The target was the ATP synthase epsilon chain of Aliarcobacter butzleri.

Target sequence: MDTIKLSIVTPNGEIFNDDVKTVTLPGKEGEFGVLPGHSSLVSSLTVGVIVIEKVDSTEAVAINWGHVKVDEKSVDVLADGAIALTAGKDSEIAKNIEAAKELVNSVKDSNISVAAVEAKINSFA

Starting nanobody (VHH) sequence: EVQLVESGGGLVQPGGSLRLSCAASGFTFRIAIMAWFRQAPGKEREFVAESFGGPKIDYGASVVGRFTMSRDDSKNTVYLQMNSLRAEDTAVYYCAAEPGRGPPEEYEYWGQGTLVTVSS

Predicted complex (target, then binder):
């Protein structure tokens, strides 16, 4: 029943703010998961998908790059670009999947497989 | 062009208060990590405060409880409210920013600084 507060902020405003069970983040040294009570850290995020586990649902947000600050009760993400893959009306989800692929493909000099990120994005279609 | 312009420095008596401002331009402020540092003559630069975004502010041990950092995203400005000033707070105060893909603990941009002198 423990949760952690997740916030995701972009240049255009906040796109996520809720209590979650876990969140998986695309760190520069690989994906890592955060649970309530996680030790403090500050890190860079690479192109990838933030995977959010809530009590009754899974949500996802594609990002191009950013930073994250973690402490025992909160996860705060700053992202240059972000597309929510599972939020919004069904008519918007297909558009968001397409926009997320474009965002991911715009990243240059990444060591991350764009194809792998796109496959992950497609899994939420 | 990135610019960070500090203001508000001056001469103040021990126990007094002063508010510094740093106006930022040339980058996306809302996702930038903003910080205050200071440097006294002959000493290394010292961390004062950091705003990651939202309500999270971290402070250096020497100033916690006396200084308050804030940010106003609508004005692209960060502030440092300094209370209960002491002689050892005398320094040039610098605004710093990490607005891009650089490491979050290494601020790419720095202002020219504003001098704070605390003397009786």
């Amino acid at each position: 029943m423990d949760t952690i507060k997740l916030s995701i902020v972009t240049p255009n405003g906040e796109i996520f703010n809720d209590d979650v069970k876990t969140v998986t983040l695309p760190g520069k040294e690989g994906e890592f998961g955060v649970l309530p009570g996680h030790s403090s850290l500050v890190s860079s995020l690479t192109v990838g998908v933030i995977v959010i586990e809530k009590v009754d649902s899974t949500e996802a947000v594609a990002i191009n790059w950013g930073h994250v600050k973690v402490d025992e009760k909160s996860v705060d993400v700053l992202a240059d670009g972000a597309i929510a893959l599972t939020a919004g009306k069904d008519s918007e989800i297909a558009k968001n999947i397409e926009a997320a692929k474009e965002l991911v493909n715009s990243v240059k000099d990444s060591n991350i497989s764009v194809a792998a990120v796109e496959a992950k994005i497609n899994s939420f279609a | 062009e990135v610019q960070l312009v500090e203001s508000g420095g001056g001469l103040v008596q021990p126990g007094g208060s002063l508010r510094l401002s740093c106006a930022a331009s040339g980058f996306t402020f809302r996702i930038a990590i903003m910080a205050w540092f200071r440097q006294a003559p002959g000493k290394e630069r010292e961390f004062v405060a950091e705003s990651f975004g939202g309500p999270k502010i971290d402070y250096g041990a020497s100033v916690v409880g006396r200084f308050t950092m804030s940010r106003d995203d609508s004005k692209n400005t960060v502030y440092l409210q300094m209370n209960s000033l002491r002689a050892e707070d005398t320094a040039v105060y610098y605004c710093a920013a990490e607005p891009g893909r650089g490491p979050p603990e290494e601020y790419e941009y720095w202002g020219q600084g504003t001098l704070v002198t605390v003397s009786s």

All structures and changes in binding described here came from computation, not measurement.

## Candidate 1: E98H

Glu98, in the nanobody's CDR3 (numbered sequentially along the chain), only grazed the target's His67. With histidine in its place, predicted affinity was far lower, and no reliable bound arrangement emerged. So slight a contact hardly explained the loss, although an acid may suit His67 better than a second imidazole ring does. The starting design remained the parent sequence, the base for further mutations.

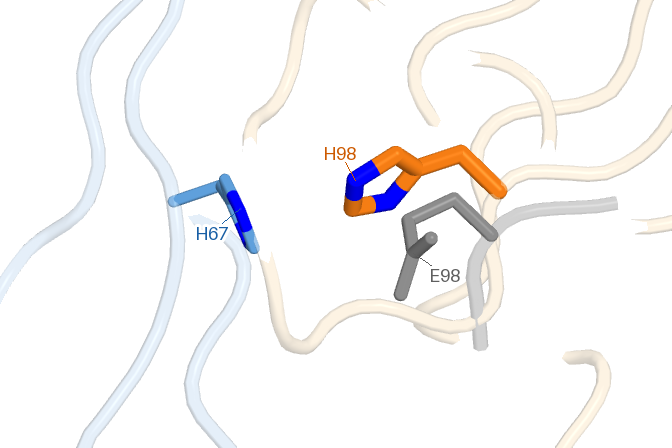
E98H beside target His67, with the old side chain in gray, the new one in orange and the target in blue. Dashes in these pictures mark polar contacts in a single prediction; the description keeps to bonds found in a majority of the models.

## Candidate 2: D58E

Asp58 in CDR2 formed a salt bridge with the target's Lys69, and D58E lengthened it by one methylene group. Predicted affinity was essentially unchanged. Glutamate made the same bridge, suggesting that this position tolerated some extra reach. The parent sequence kept aspartate.

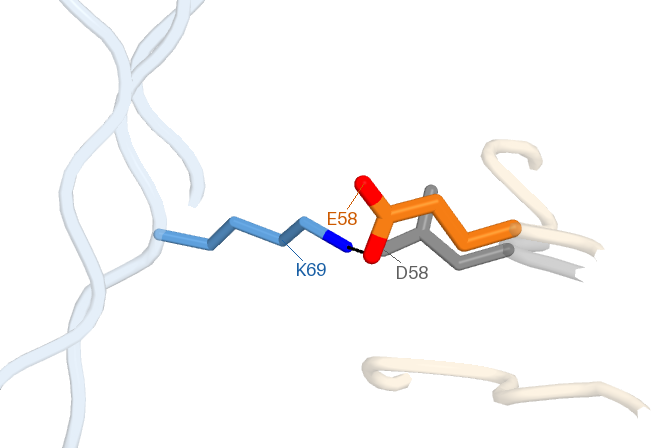
D58E with target Lys69.

## Candidate 3: I31W

In CDR1, Ile31 rested against target residues Thr10, Pro11, Ala79 and Asp80. Replacing it with tryptophan gave much lower predicted affinity. The nanobody could no longer be placed with confidence, perhaps because the indole was too bulky for the space that isoleucine filled. The mutation was dropped.

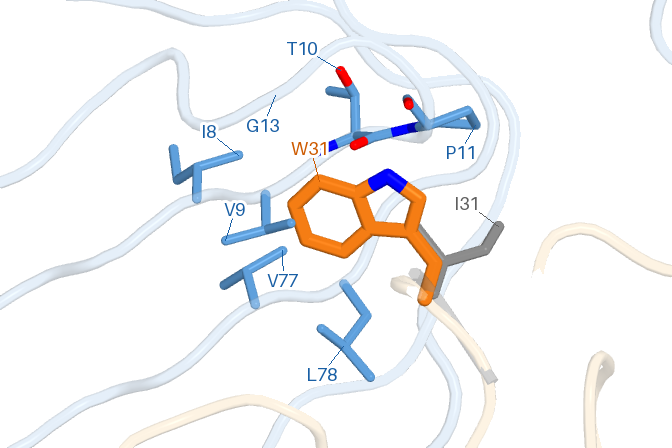
I31W laid onto the parent sequence's pose, near target Val9, Thr10, Pro11 and Leu78.

## Candidate 4: P103R

This mutation put arginine in place of CDR3's Pro103, which lightly brushed the target's Ser44. Predicted affinity fell sharply, and proline stayed. Arginine found no consistent partner on the target. Because proline restricts the backbone, its value may have lain in shaping the loop more than in direct contact.

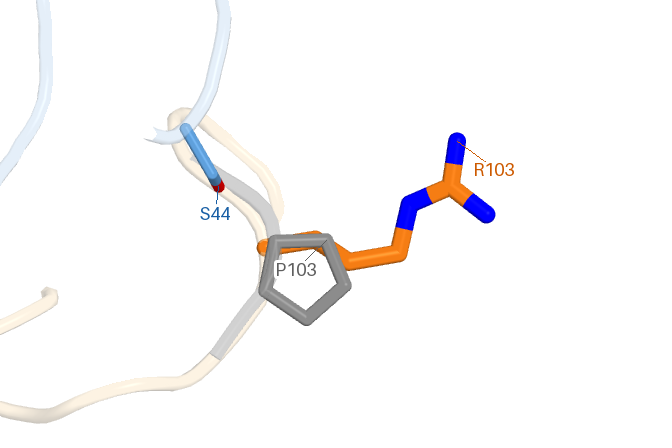
P103R with target Ser44.

## Candidate 5: P104G

The next residue in the loop, Pro104, lay against Val42, Ser43 and His67 of the target. The glycine variant had far lower predicted affinity and was set aside. It lacked a well-defined binding mode. Removing the ring probably cost both a packing surface and backbone stiffness.

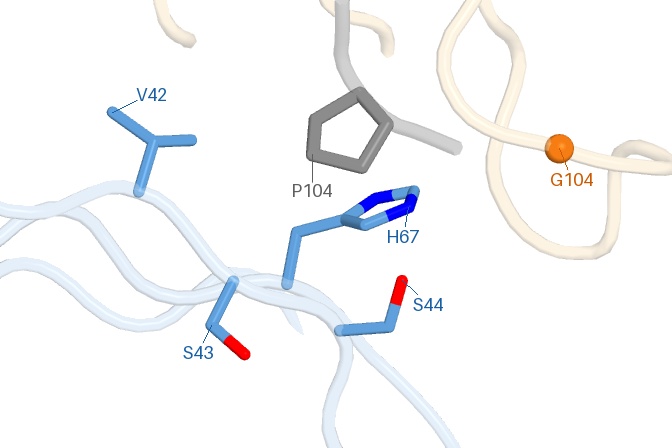
P104G overlaid on the parent sequence's pose, with target Val42, Ser43, Ser44 and His67.

## Candidate 6: F52I

Phe52 in CDR2 covered a patch of target strands comprising His67, Val68, Lys69, Asp76 and Leu78. Isoleucine here lowered predicted affinity greatly, leaving no dependable model of the complex. Although also hydrophobic, its shorter, branched side chain probably could not span the surface as a flat ring did. Phe52 was retained.

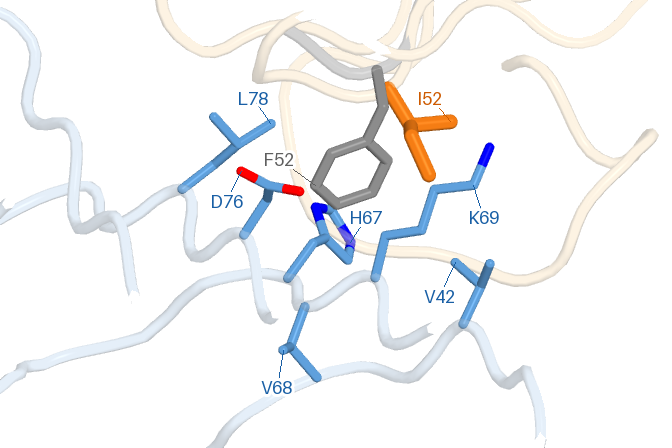
F52I placed on the parent sequence's pose, facing target His67, Val68, Lys69, Asp76 and Leu78.

## Candidate 7: K56R

Lys56 in CDR2 formed salt bridges with the target's Asp71 and Asp76, hydrogen-bonded to Ser74 and leaned on Lys69. With arginine, predicted affinity was higher, and this candidate became the parent sequence.

Arg56 kept all those partners, although its positive charge sat close to that of target Lys69. The gain therefore seemed to come from how the same partners were engaged. Arginine's broad guanidinium group donates hydrogen bonds in several directions, which may have served two carboxylates and a hydroxyl well enough to outweigh the repulsion.

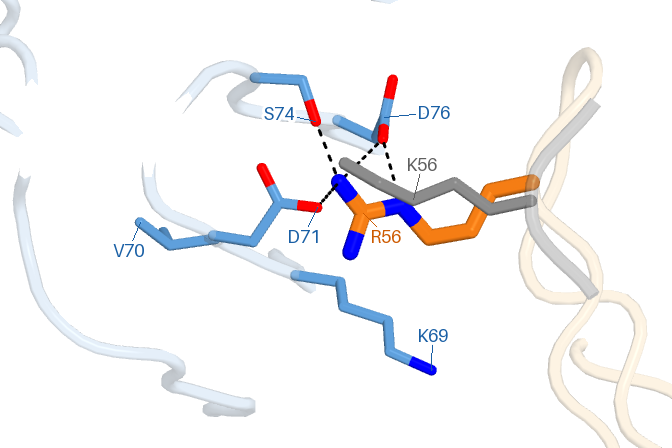
K56R among target Lys69, Asp71, Ser74 and Asp76.

## Candidate 8: P104G

P104G was tried again, now alongside Arg56, with the proline still contacting target Val42, Ser43 and His67. Once more predicted affinity was far lower, and the binding mode was uncertain. Arginine in CDR2 apparently could not make up for the missing ring in CDR3, so Pro104 stayed.

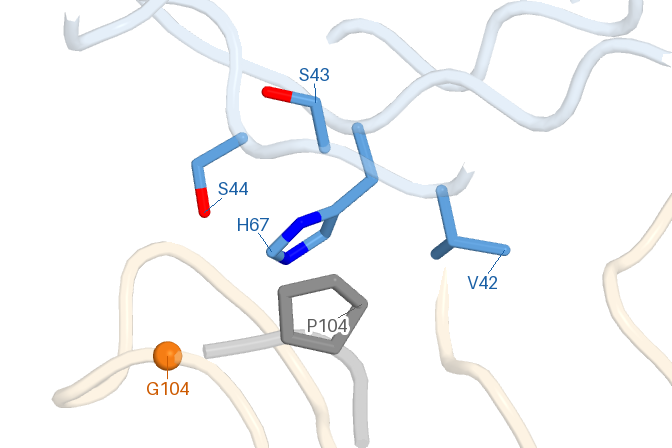
P104G laid onto the Arg56 parent sequence's pose, near target Val42, Ser43, Ser44 and His67.

## Candidate 9: R56P

Proline replaced the binder's Arg56, which engaged target Lys69, Asp71, Ser74 and Asp76. A steep drop in predicted affinity followed, and arginine was kept. No convincing complex emerged. Proline has neither the charge nor the reach to bridge the two aspartates, and it may also have distorted CDR2.

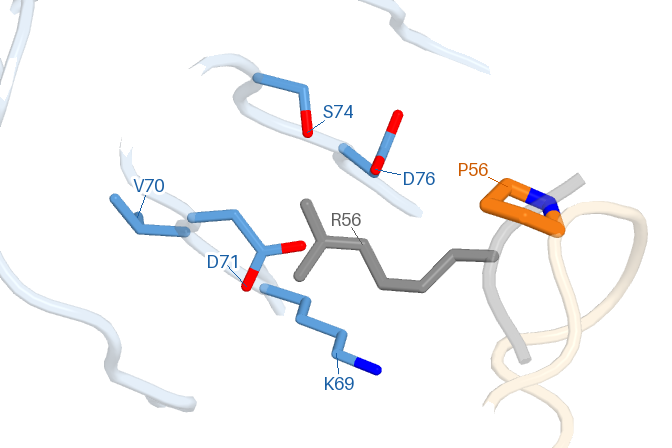
R56P with target Lys69, Asp71, Ser74 and Asp76.

## Candidate 10: I31L

In the current parent sequence, Ile31 touched target Thr10, Pro11, Trp65, Ala79 and Asp80. Its isomer leucine gave much lower predicted affinity and was not adopted.

Leu31 kept Pro11, Trp65 and Asp80 and reached Leu78, but lost Thr10 and Ala79. Elsewhere, the binder's Arg30 came away from target Val9 and Gly13, and its Phe52 from Leu78. Moving the side-chain branch by one carbon seemed to unsettle the surrounding packing. Together with I31W, this suggested that shape mattered here beyond hydrophobicity.

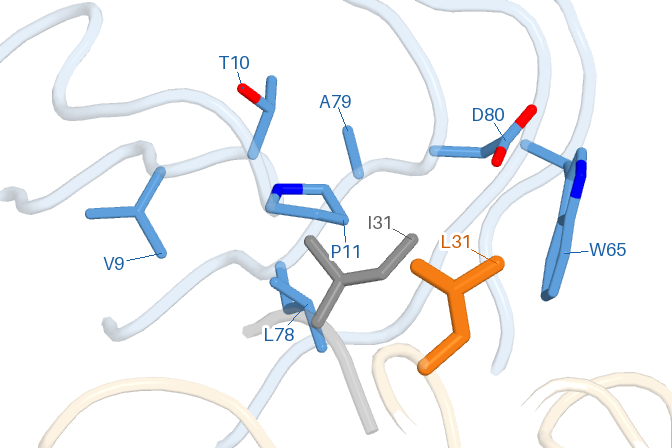
I31L among target Thr10, Pro11, Trp65, Leu78, Ala79 and Asp80.

## Candidate 11: E50D

E50D shortened Glu50, another CDR2 acid paired with the target's Lys69. Predicted affinity came out lower, so glutamate remained. Asp50 still made the salt bridge, while the binder's Phe52 gained contact with target Val42 and lost Asp76. The shorter acid may have held its bridge only by shifting the neighbouring interface.

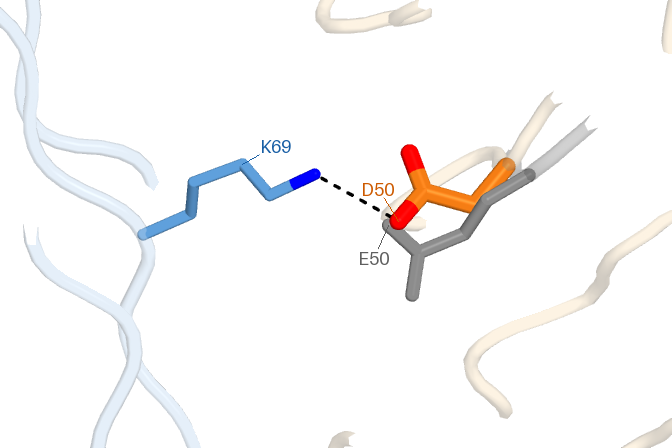
E50D with target Lys69.

## Candidate 12: F52S

Serine was substituted for the binder's Phe52, whose ring lay across target His67, Val68, Lys69, Asp76 and Leu78. This left predicted affinity far below that of the parent sequence, which was retained. The variant's placement was unresolved. As with isoleucine, the likely cause was loss of the broad aromatic surface.

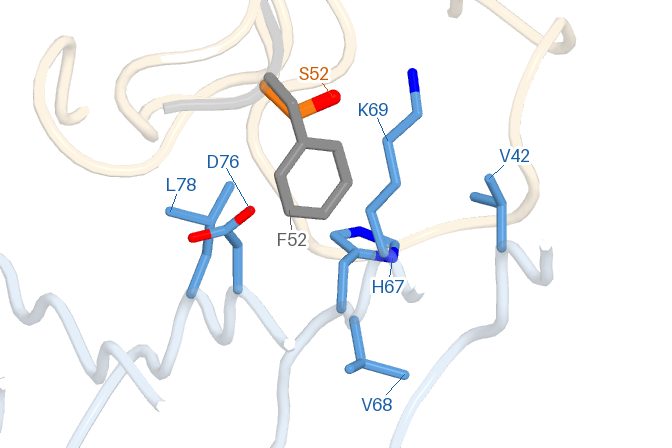
F52S overlaid on the parent sequence's pose, with target His67, Val68, Lys69, Asp76 and Leu78.

## Candidate 13: I33T

Ile33 in CDR1 sat against the target's His67. Changing it to threonine made predicted affinity much lower, with no trustworthy bound structure. Threonine is similarly branched but smaller and polar, so this modest contact may have belonged to a nonpolar cluster that tolerated a hydroxyl poorly. The mutation was discarded.

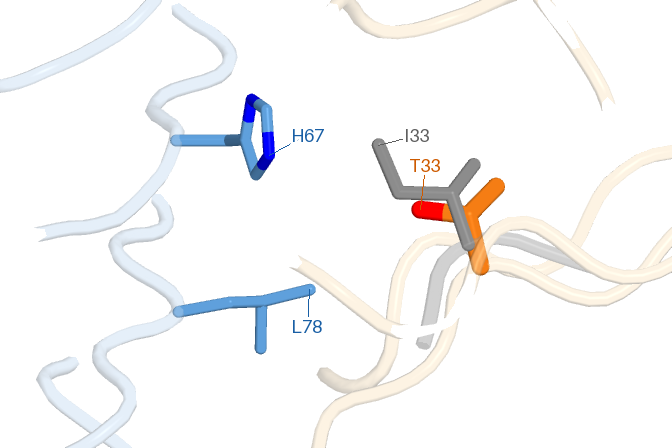
I33T near target His67 and Leu78.

## Candidate 14: D58I

Here the binder's Asp58, salt-bridged to target Lys69, became isoleucine. The candidate had lower predicted affinity and was not carried forward. Ile58 still touched the lysine, and the binder's Arg56 gained a hydrogen bond to the Lys69 backbone, but the charge pair was gone. Since glutamate had been tolerated, negative charge was probably the useful feature at position 58.

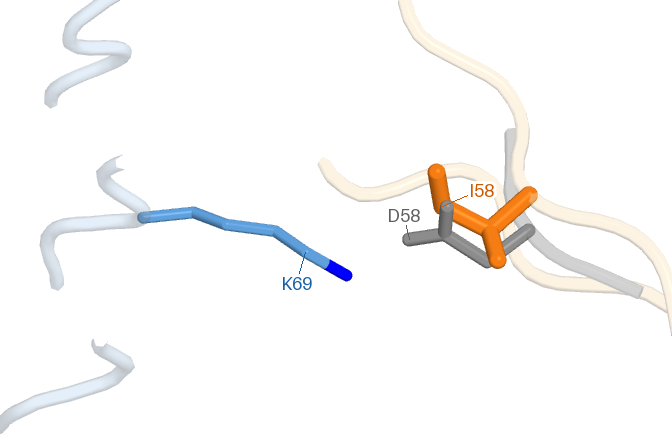
D58I with target Lys69.

## Candidate 15: G100M

Gly100 in CDR3 made only glancing contact with target Trp65 and His67. Methionine raised predicted affinity, and G100M joined K56R in the parent sequence.

Met100 nestled against target Trp65, Gly66, Leu78, Ala79 and Asp80. Nearby binder residues adjusted: Ile31 gave up Ala79 and Asp80 and gained Val9, Ile33 moved from His67 to Leu78, and Glu98 formed a hydrogen bond to His67. The long, flexible side chain probably helped by covering a largely nonpolar patch that glycine could not fill, though the adjustments may also have contributed.

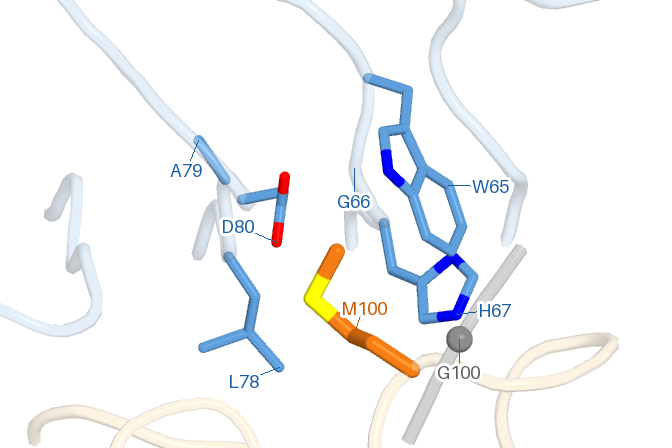
G100M with target Trp65, Gly66, His67, Leu78, Ala79 and Asp80.

## Candidate 16: R56W

Tryptophan replaced the binder's Arg56, which still bridged target Asp71 and Asp76, hydrogen-bonded to Ser74 and lay along Lys69. Predicted affinity was far lower, and the parent sequence stood. The variant had no clear position on the target. Like proline, tryptophan is uncharged, supporting the inference that this acidic site favored a flexible cation.

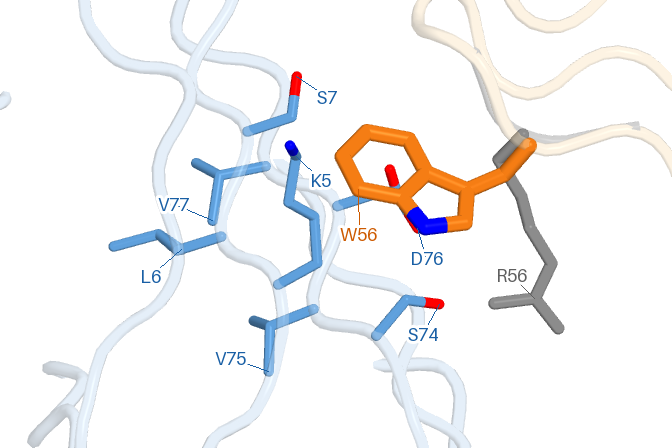
R56W laid onto the parent sequence's pose, near target Lys5, Ser7, Ser74 and Asp76.

## What the predictions favored

The best design was K56R/G100M, with a confidently modelled interface and far higher predicted affinity than the starting nanobody.

Its sequence: EVQLVESGGGLVQPGGSLRLSCAASGFTFRIAIMAWFRQAPGKEREFVAESFGGPRIDYGASVVGRFTMSRDDSKNTVYLQMNSLRAEDTAVYYCAAEPMRGPPEEYEYWGQGTLVTVSS

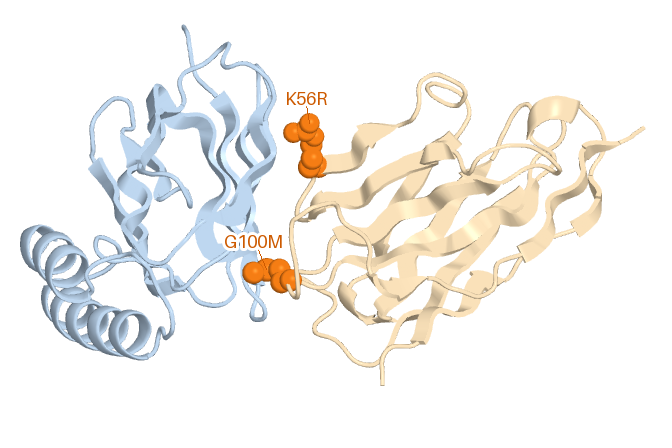
The whole complex, with the target in pale blue, the binder in pale orange and the K56R/G100M side chains as orange spheres.

In CDR2, the predictions favored an aromatic ring at position 52 across the target's strands, with complementary charges around it. Arginine at 56 suited target Asp71, Ser74 and Asp76, while glutamate at 50 and either acid at 58 suited Lys69. In the best design, CDR3's Glu105 also paired with that lysine.

In CDR1, they favored isoleucine at 31 and 33, with Thr28 and Arg30 joining Ile31 around target Pro11. In CDR3, they favored methionine at 100 on the patch around target Trp65 and Leu78, glutamate at 98 beside His67, and prolines at 103 and 104, next to the backbone hydrogen bond from binder Gly102 to His67.

The changes to avoid, by these predictions, were removing the charges at 56, 58 or 98, shortening the acid at 50, giving up the ring at 52 or either proline, and reshaping the isoleucines. Even a swap as conservative as I31L carried a large predicted cost.